# Reshaping a nanobody against a bacterial DUF4258 protein

Our target was a bacterial protein containing a DUF4258 domain. The binding site spanned several strands and their neighbouring loops, with a hydrophobic patch bordered by charged residues.

Target sequence: MFDINKLNSDLWLALDNNKDFFKQELYRELCEEHILYGIQVKELARREDRDDVLFLLLDSSNRYAVVHLTWTGKEEKNSYFPATRLYSNFTDVINANNY

Starting nanobody: QVQLQESGGGLVAAGGSLRLSCAASGNIRSPFQMGWYRQAPGKERELVASINYGGYTYYADSVKGRFTISRDNAKNTVYLAMASLKPEDTAVYYCAALVVEPGSVVIGGRGSFNYWGQGTQVTVSS

In silico complex, binder last:
Amino acid sequence: MFDINKLNSDLWLALDNNKDFFKQELYRELCEEHILYGIQVKELARREDRDDVLFLLLDSSNRYAVVHLTWTGKEEKNSYFPATRLYSNFTDVINANNY
Amino acid sequence: QVQLQESGGGLVAAGGSLRLSCAASGNIRSPFQMGWYRQAPGKERELVASINYGGYTYYADSVKGRFTISRDNAKNTVYLAMASLKPEDTAVYYCAALVVEPGSVVIGGRGSFNYWGQGTQVTVSS
């Protein structure tokens, strides 16, 4: 379960999950071949040193994605971008992303 | 570990139909994505169709409108309904799954799979 207090506060800033700013950038970047295309997400936190954003997947799987946004504001030509790391639970997010 | 078992292949006349099935078993969370590849003799393996946990589907252009992928979450099973089959569809068809292992999985596209079945032959005669 997401808990901002378990993320390193020197690295991660909590986001207002009622806002759409980072989510809308993600949707602009996704091409049809990207694995996240068509999946609704909730933005949770961001990391400025790497342009990474943590999302919860709203598909009832309780999975998380850390996405390296490109900030191009437009659909990526290559489905590798934006680079995405998928996690099955929040503990795995913590273990990989607190340093 | 995850095992994938395909069934439903065989010989069919052009214009006919087949339905492939693939059951996933093992100590797993439901796969994030399941899909089908095919490989004809002398050719590279190609992605035919995939379906993710939320139900979003992808199809190769060569099969759009003729093939339908679906999944049964209760049975951990994915299906490929193949209609209007052509001799060009002749291949070994492989089931694939993306299971999120402990740690993370780097993903970018519909071809990100970490488990594979043994394959089932589909032969379409003229």

Numbering ran sequentially along each chain, without an antibody scheme. Initially, the nanobody's first binding loop, CDR1, placed Phe32 against target Ile35, Ile39, Leu57, Arg63 and Leu86. CDR2 met the target's loops, while CDR3 paired its backbone with target Thr84 and Leu86.

In each round, a script made mutations in the best nanobody so far, which we'll call the reference. Every structure and every shift in binding came from computation, with nothing measured.

## Round 1

We began with N52D/S104H. In the binder, Asn52 grazed target Ile35, Tyr37 and Ile39, and Ser104 rested on target Tyr87. The variant's predicted affinity was far lower than the reference's. No reliable pose emerged, so contacts could not tell us which mutation mattered.

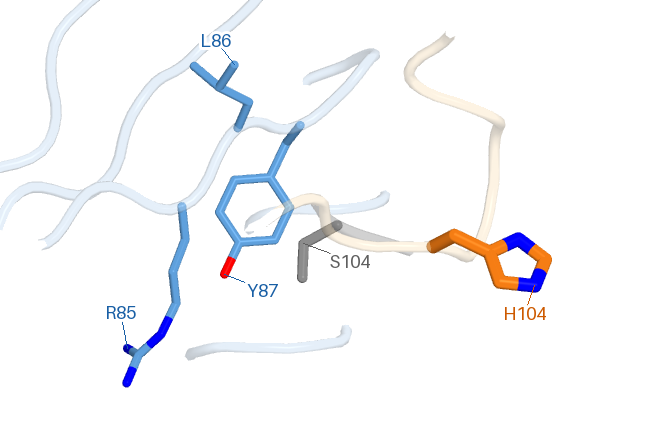
S104H beside target Arg85, Leu86 and Tyr87, with the old side chain gray, the new one orange and target residues blue. Throughout, dashed lines are the polar contacts of just the one model drawn; the discussion ignores those that don't recur across predictions.

## Round 2

S104G/V105I/V106E changed a stretch of CDR3. Ser104 had touched target Tyr87, Val105 had paired with target Leu86, and Val106 had leaned on target Arg85. In this variant, modelled recognition of the target was better, and it became the reference.

Gly104 made a backbone hydrogen bond to target Arg85, Ile105 kept the pairing, and Glu106 hydrogen-bonded to target Tyr80. Binder Val100 also gained a backbone bond to target Ser88. Glycine's flexibility and an acid near arginine may both have helped.

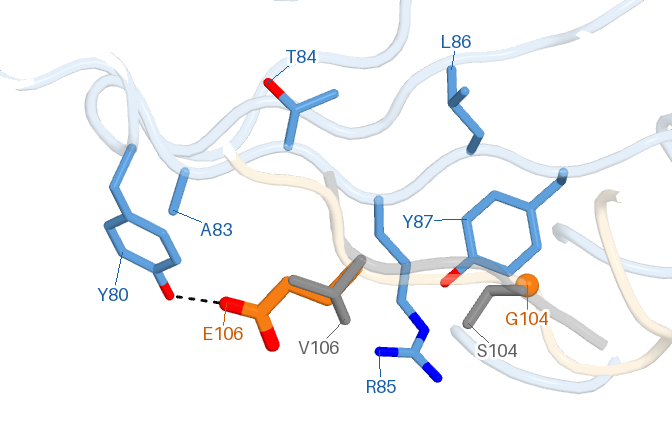
V106E and S104G near target Tyr80, Arg85 and Tyr87.

## Round 3

P31Y/G54V/Y58D replaced binder residues that brushed target Arg63, Asp59 and Glu33, respectively. By prediction, the mutations appeared to compromise binding severely. The complex could not be placed confidently; perhaps the proline or glycine had been shaping its loop.

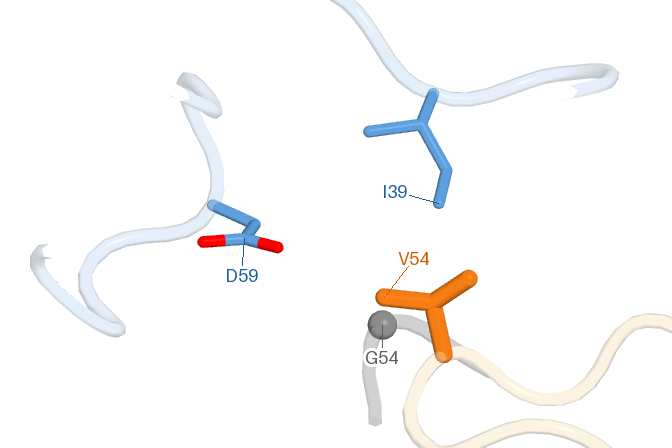
G54V near target Ile39 and Asp59.

## Round 4

Next came G103F/I107Q/R110M, all in CDR3. Gly103 bonded to target Arg85, Ile107 nestled among target Ile35, Thr84 and Leu86, and Arg110 bonded to the backbones of target Glu33 and Tyr37. Upon mutation, the complex was predicted to form far less readily. It had no dependable pose, though polar glutamine plausibly suited the hydrophobic patch poorly.

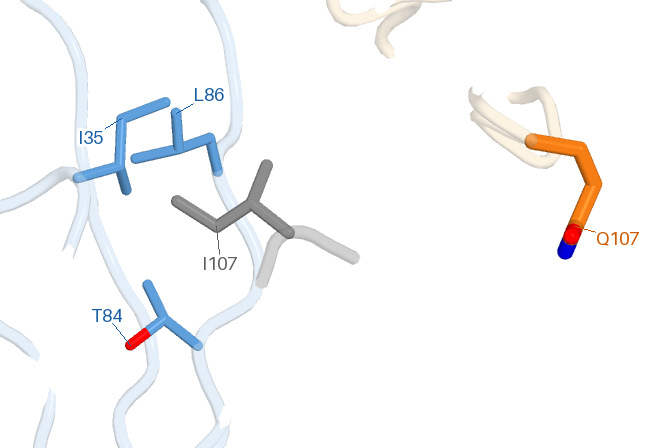
I107Q overlaid on the reference pose, with target Ile35, Thr84 and Leu86.

## Round 5

G54L/Y58E/G103D altered two light contacts, with target Asp59 and Glu33, and a glycine whose backbone bonded to target Arg85. With these installed, the nanobody was expected to prove a far inferior binder. No convincing arrangement emerged, and losing two flexible glycines was only one possible cause.

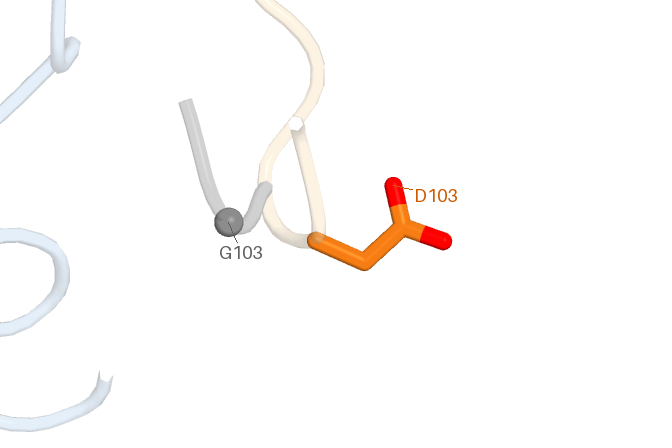
G103D overlaid on the reference pose, with no target residue close enough to draw.

## Round 6

Consider G104S/G108P. Binder Gly104 bonded to target Arg85, while Gly108 skimmed target His34, Ile35, Ser79 and Tyr80. The thing to know is that this pair greatly weakened the predicted interaction. The pose was unresolved, but proline may have restricted a backbone shape that CDR3 needed.

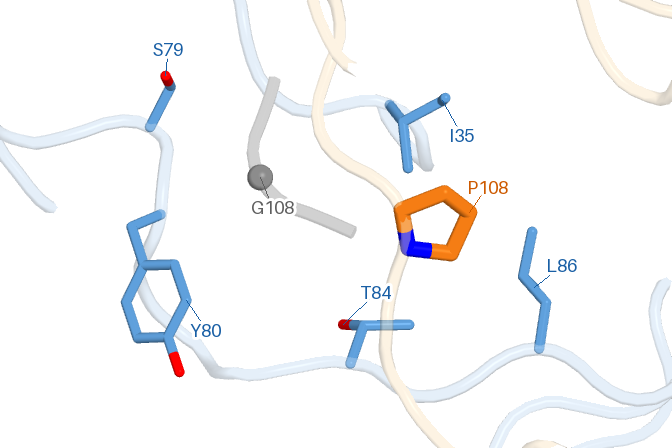
G108P overlaid on the reference pose, near target Ile35, Ser79 and Tyr80.

## Round 7

Q33L/G104S/G109S changed binder Gln33, which lay against target Ile35, Gly104, bonded to target Arg85, and Gly109, which grazed the target loop around His34. Computed affinity fell far below the reference's. There was no trustworthy pose. Sharing G104S with the previous round made that mutation a suspect, although the starting design had accommodated serine there.

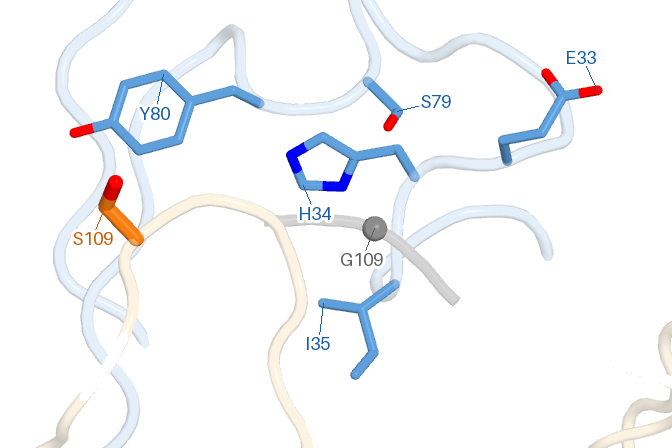
G109S overlaid on the reference pose, near target Glu33, His34 and Ile35.

## Round 8

Y56W/G104W/G109L enlarged three binder residues, which had met target Tyr37, Arg85 and, lightly, the His34 loop. In this variant, predicted recognition was much poorer. Crowding seemed plausible, but there was no settled structure to confirm it.

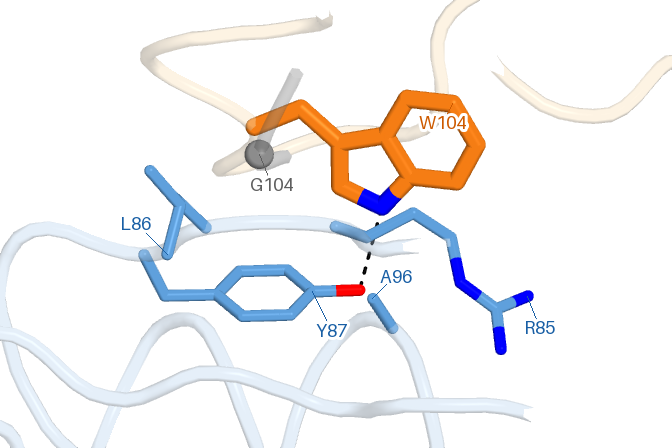
G104W near target Arg85, Tyr87 and Ala96.

## Round 9

Now take N52L/I107V. Binder Asn52 scarcely reached target Ile35 and Ile39, while Ile107 sat against target Ile35, Thr84 and Leu86. In the calculations, the pair appeared to boost binding greatly, and it became the reference.

Leu52 packed against both target isoleucines, and Val107 kept its predecessor's contacts. Binder Gly108 gained a backbone bond with target Ile35, while Gln33 lost its packing there. Matching a hydrophobic side chain to a hydrophobic surface at position 52 was the likely benefit, though neither mutation was tested alone.

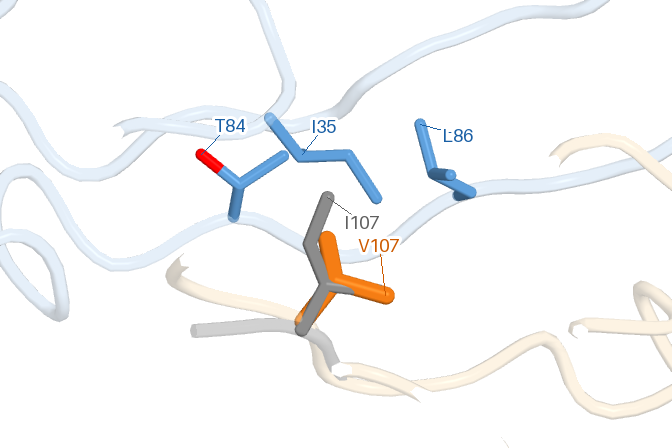
I107V against target Ile35, Thr84 and Leu86.

## Round 10

Y56V/E106V/V107T replaced binder Tyr56, now on target Gly38 and Ile39, Glu106, bonded to target Tyr80, and Val107 in the hydrophobic patch. Upon these mutations, the modelled complex formed much less readily.

Val56 retained only target Gly38, Val106 traded target Tyr80 for Arg85, and Thr107 lost its packing against target Ile35 and Thr84. Binder Gly103 and Gly104 also released target Arg85. Both lost hydrogen bonds and added polarity in the patch probably contributed.

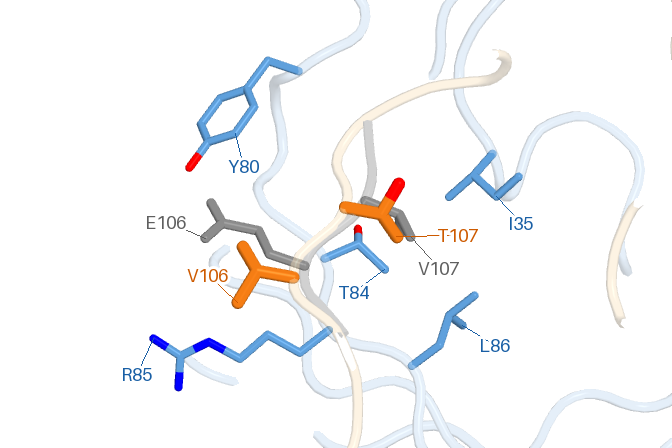
V107T and E106V near target Ile35, Tyr80, Arg85 and Leu86.

## Round 11

L98Y/I105Y put two tyrosines into CDR3, where Leu98 had brushed target Ile35 and Leu86, and Ile105 had paired with the latter's backbone. With both installed, the nanobody was predicted to be a much inferior binder. No pose was reliable; the rings may have disturbed the loop's fit.

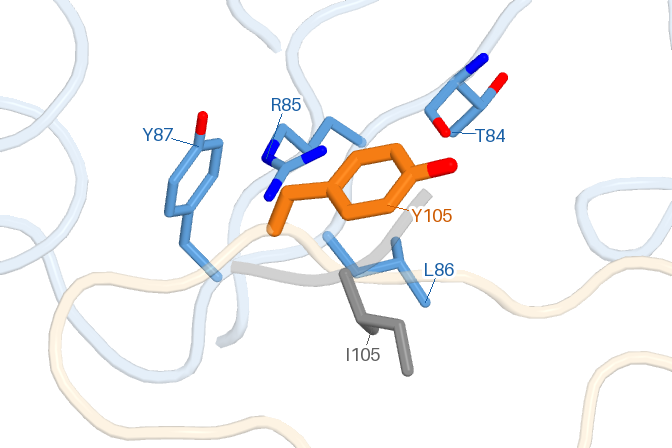
I105Y overlaid on the reference pose, along target Thr84 to Tyr87.

## Round 12

Then came R29Y/V107F/G109N. Binder Arg29 bonded to the backbones of target Ser61 and Ser88, Val107 occupied the patch, and Gly109 skimmed the target's His34 loop. The point here is that the predicted interaction weakened sharply.

Tyr29 bonded to target Asn89, and Asn109 touched target Glu33. Phe107, however, kept only its backbone bond to target Thr84, and binder Gly103 lost its bond to target Arg85. Phenylalanine may have been too large to sit where valine had.

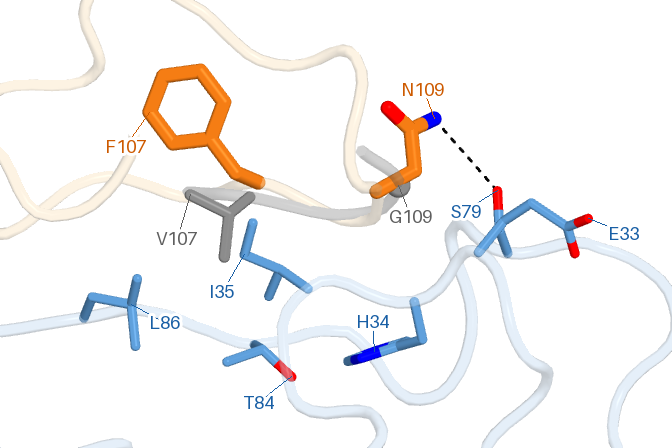
V107F and G109N near target Glu33, Ile35, Thr84 and Leu86.

## Round 13

Y56K/G109S/S112F changed binder Tyr56, lying on target Gly38 and Ile39, and two CDR3 residues that grazed target Ile35. Predicted affinity was similar to that of the reference, which stayed. Lys56 and Ser109 made only glancing contacts, and Phe112 made no steady one, suggesting that the tyrosine's contacts were dispensable.

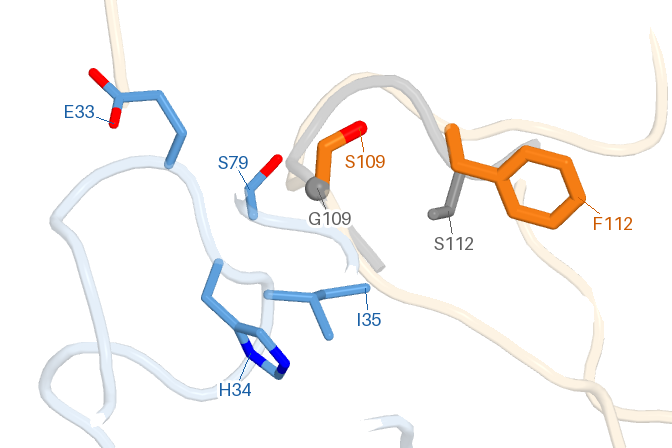
G109S and S112F with target Glu33, His34, Ile35 and Ser79.

## Round 14

F32P/L52V replaced binder Phe32, resting on target Ile35, Leu57, Arg63 and Leu86, and Leu52, on target Ile35 and Ile39. In this variant, computed recognition was far poorer.

Pro32 had no lasting contact, while Val52 touched target Ile39 and Asp59. Binder Ser30 and Val100 lost their backbone bonds to the target. Contacts gained elsewhere apparently could not offset the missing aromatic ring or a possible distortion of CDR1.

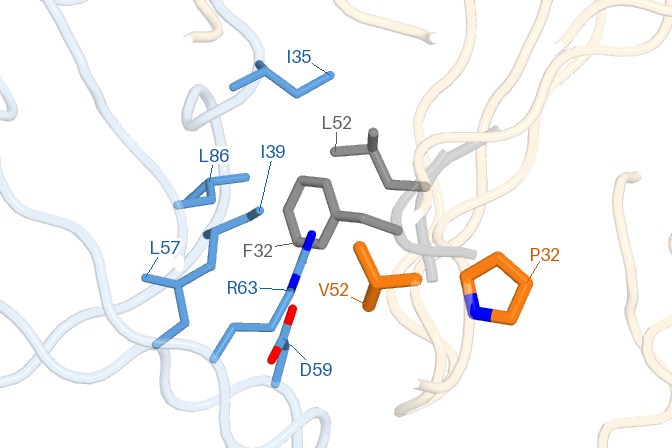
F32P and L52V near target Ile35, Ile39, Leu57 and Leu86.

## Round 15

In P31D/Y53L/G54L, binder Tyr53 had leaned on target Ser61, while Pro31 and Gly54 had just reached target Arg63 and Asp59, respectively. Upon mutation, the complex was expected to form far less readily.

Yet Asp31 made a salt bridge with target Arg63 and Leu54 met target Asp59, although Leu53 hardly touched anything. These contacts did not readily explain so large a drop; altered loop shape might have.

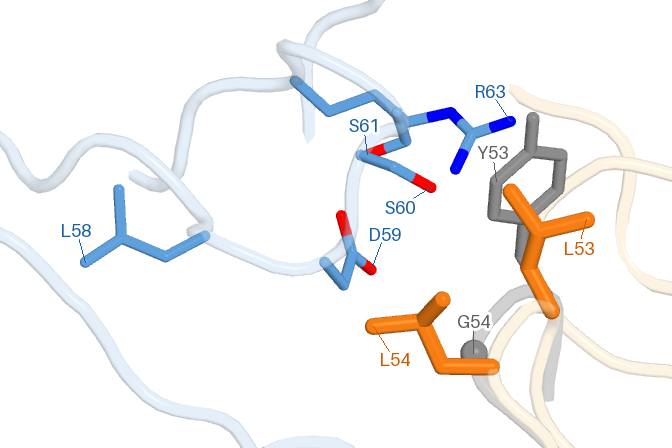
Y53L and G54L near target Asp59, Ser61 and Arg63.

## Round 16

Look next at R29S/Q33L/Y56G. Binder Arg29 bonded to target Ser61 and Ser88 near the positive Arg63, Gln33 grazed target Ile35, and Tyr56 covered target Gly38 and Ile39. With these mutations installed, the nanobody was predicted to be a roughly equivalent binder, so the reference stayed.

Ser29 and Leu33 touched only lightly, and Gly56 had no stable contact. Relief of charge repulsion may have balanced the lost bonds, or those bonds mattered little.

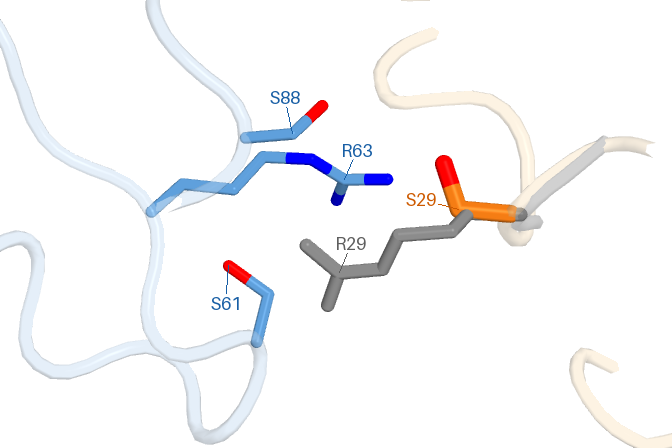
R29S near target Ser61, Arg63 and Ser88.

## Round 17

R29E/Y56I/V100L revisited binder Arg29, near target Arg63, and Tyr56, on target Gly38 and Ile39. It also changed Val100, which lay along target Leu86, Tyr87 and Ser88. By prediction, the set appeared to boost binding, and it became the reference.

Glu29 formed a salt bridge with target Arg63 and a hydrogen bond to Ser88. Ile56 preserved the packing, and Leu100 reached target Arg63 as well as Leu86 and Tyr87. Turning repulsion into attraction probably helped, but its share could not be separated from the others'.

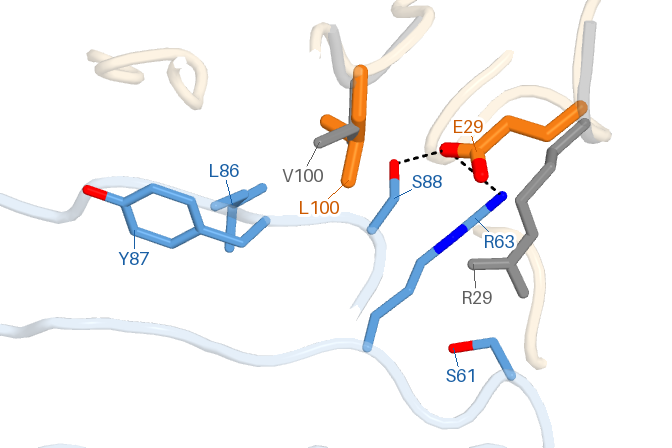
V100L and R29E near target Arg63, Leu86, Tyr87 and Ser88.

## Round 18

S30G/Y53N/L100H changed binder Ser30, whose backbone bonded to target Arg63, Tyr53, on target Ser60 and Ser61, and Leu100, on target Arg63, Leu86 and Tyr87. What you should know is that the modelled interaction weakened greatly.

Gly30 kept its bond and His100 hydrogen-bonded to target Arg63, but Asn53 made little contact and binder Glu29 lost its salt bridge. Either loss could have contributed.

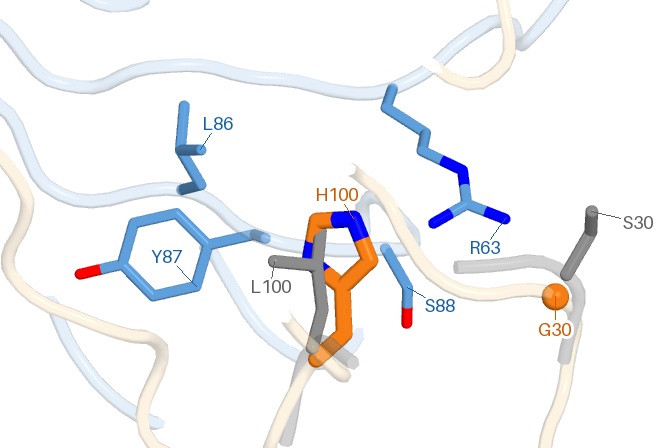
L100H and S30G near target Arg63, Leu86, Tyr87 and Ser88.

## Round 19

L52I/L100Y/G103E replaced binder Leu52, on target Ile39, Leu100, on target Arg63, Leu86 and Tyr87, and Gly103, bonded to target Arg85. The variant's predicted affinity was lower than the reference's.

All three positions kept those contacts, and Tyr100 added target Ser88. Elsewhere, despite some new packing, binder Glu29 lost its bond to target Ser88 and Ile56 slipped off target Ile39. These mixed changes offered no clear explanation.

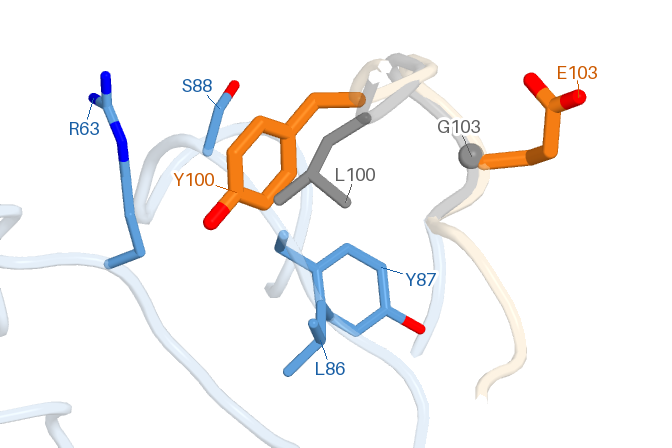
L100Y and G103E with target Arg63, Leu86, Tyr87 and Ser88.

## What the target asked of a binder

The best design came from round 17, combined the mutations of rounds 2, 9 and 17, and was predicted to bind far better than the start.

Final nanobody: QVQLQESGGGLVAAGGSLRLSCAASGNIESPFQMGWYRQAPGKERELVASILYGGITYYADSVKGRFTISRDNAKNTVYLAMASLKPEDTAVYYCAALVLEPGGIEVGGRGSFNYWGQGTQVTVSS

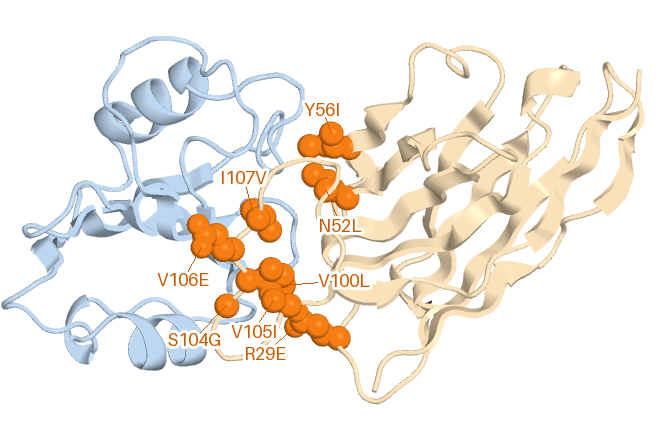
The final complex, with the target pale blue, the binder pale orange and side chains differing from the start as orange spheres.

So what did the predictions favor? At the centre, they favored hydrophobic cover for target Ile35, Ile39, Leu57 and Leu86, supplied by the binder's aromatic Phe32 and aliphatic Leu52, Leu100 and Val107. Backbone bonds held CDR3 in place, joining binder Ile105, Val107 and Arg110 to target Leu86, Thr84 and Glu33, and binder Gly103 and Gly104 to target Arg85.

Around that centre, they favored acids facing arginines: in the final model, binder Glu29 formed a salt bridge with target Arg63, and Glu106 with target Arg85. Binder Tyr53 seemed worth keeping, whereas position 56 could accept quite different side chains.

Because mutations always came in groups, the cautions were inferences. The predictions disfavored variants with polar or aromatic residues at binder position 107, proline in place of Phe32, or side chains added to Gly54, Gly103 or Gly104. They favored keeping those glycines and fitting each hydrophobic side chain to the space available.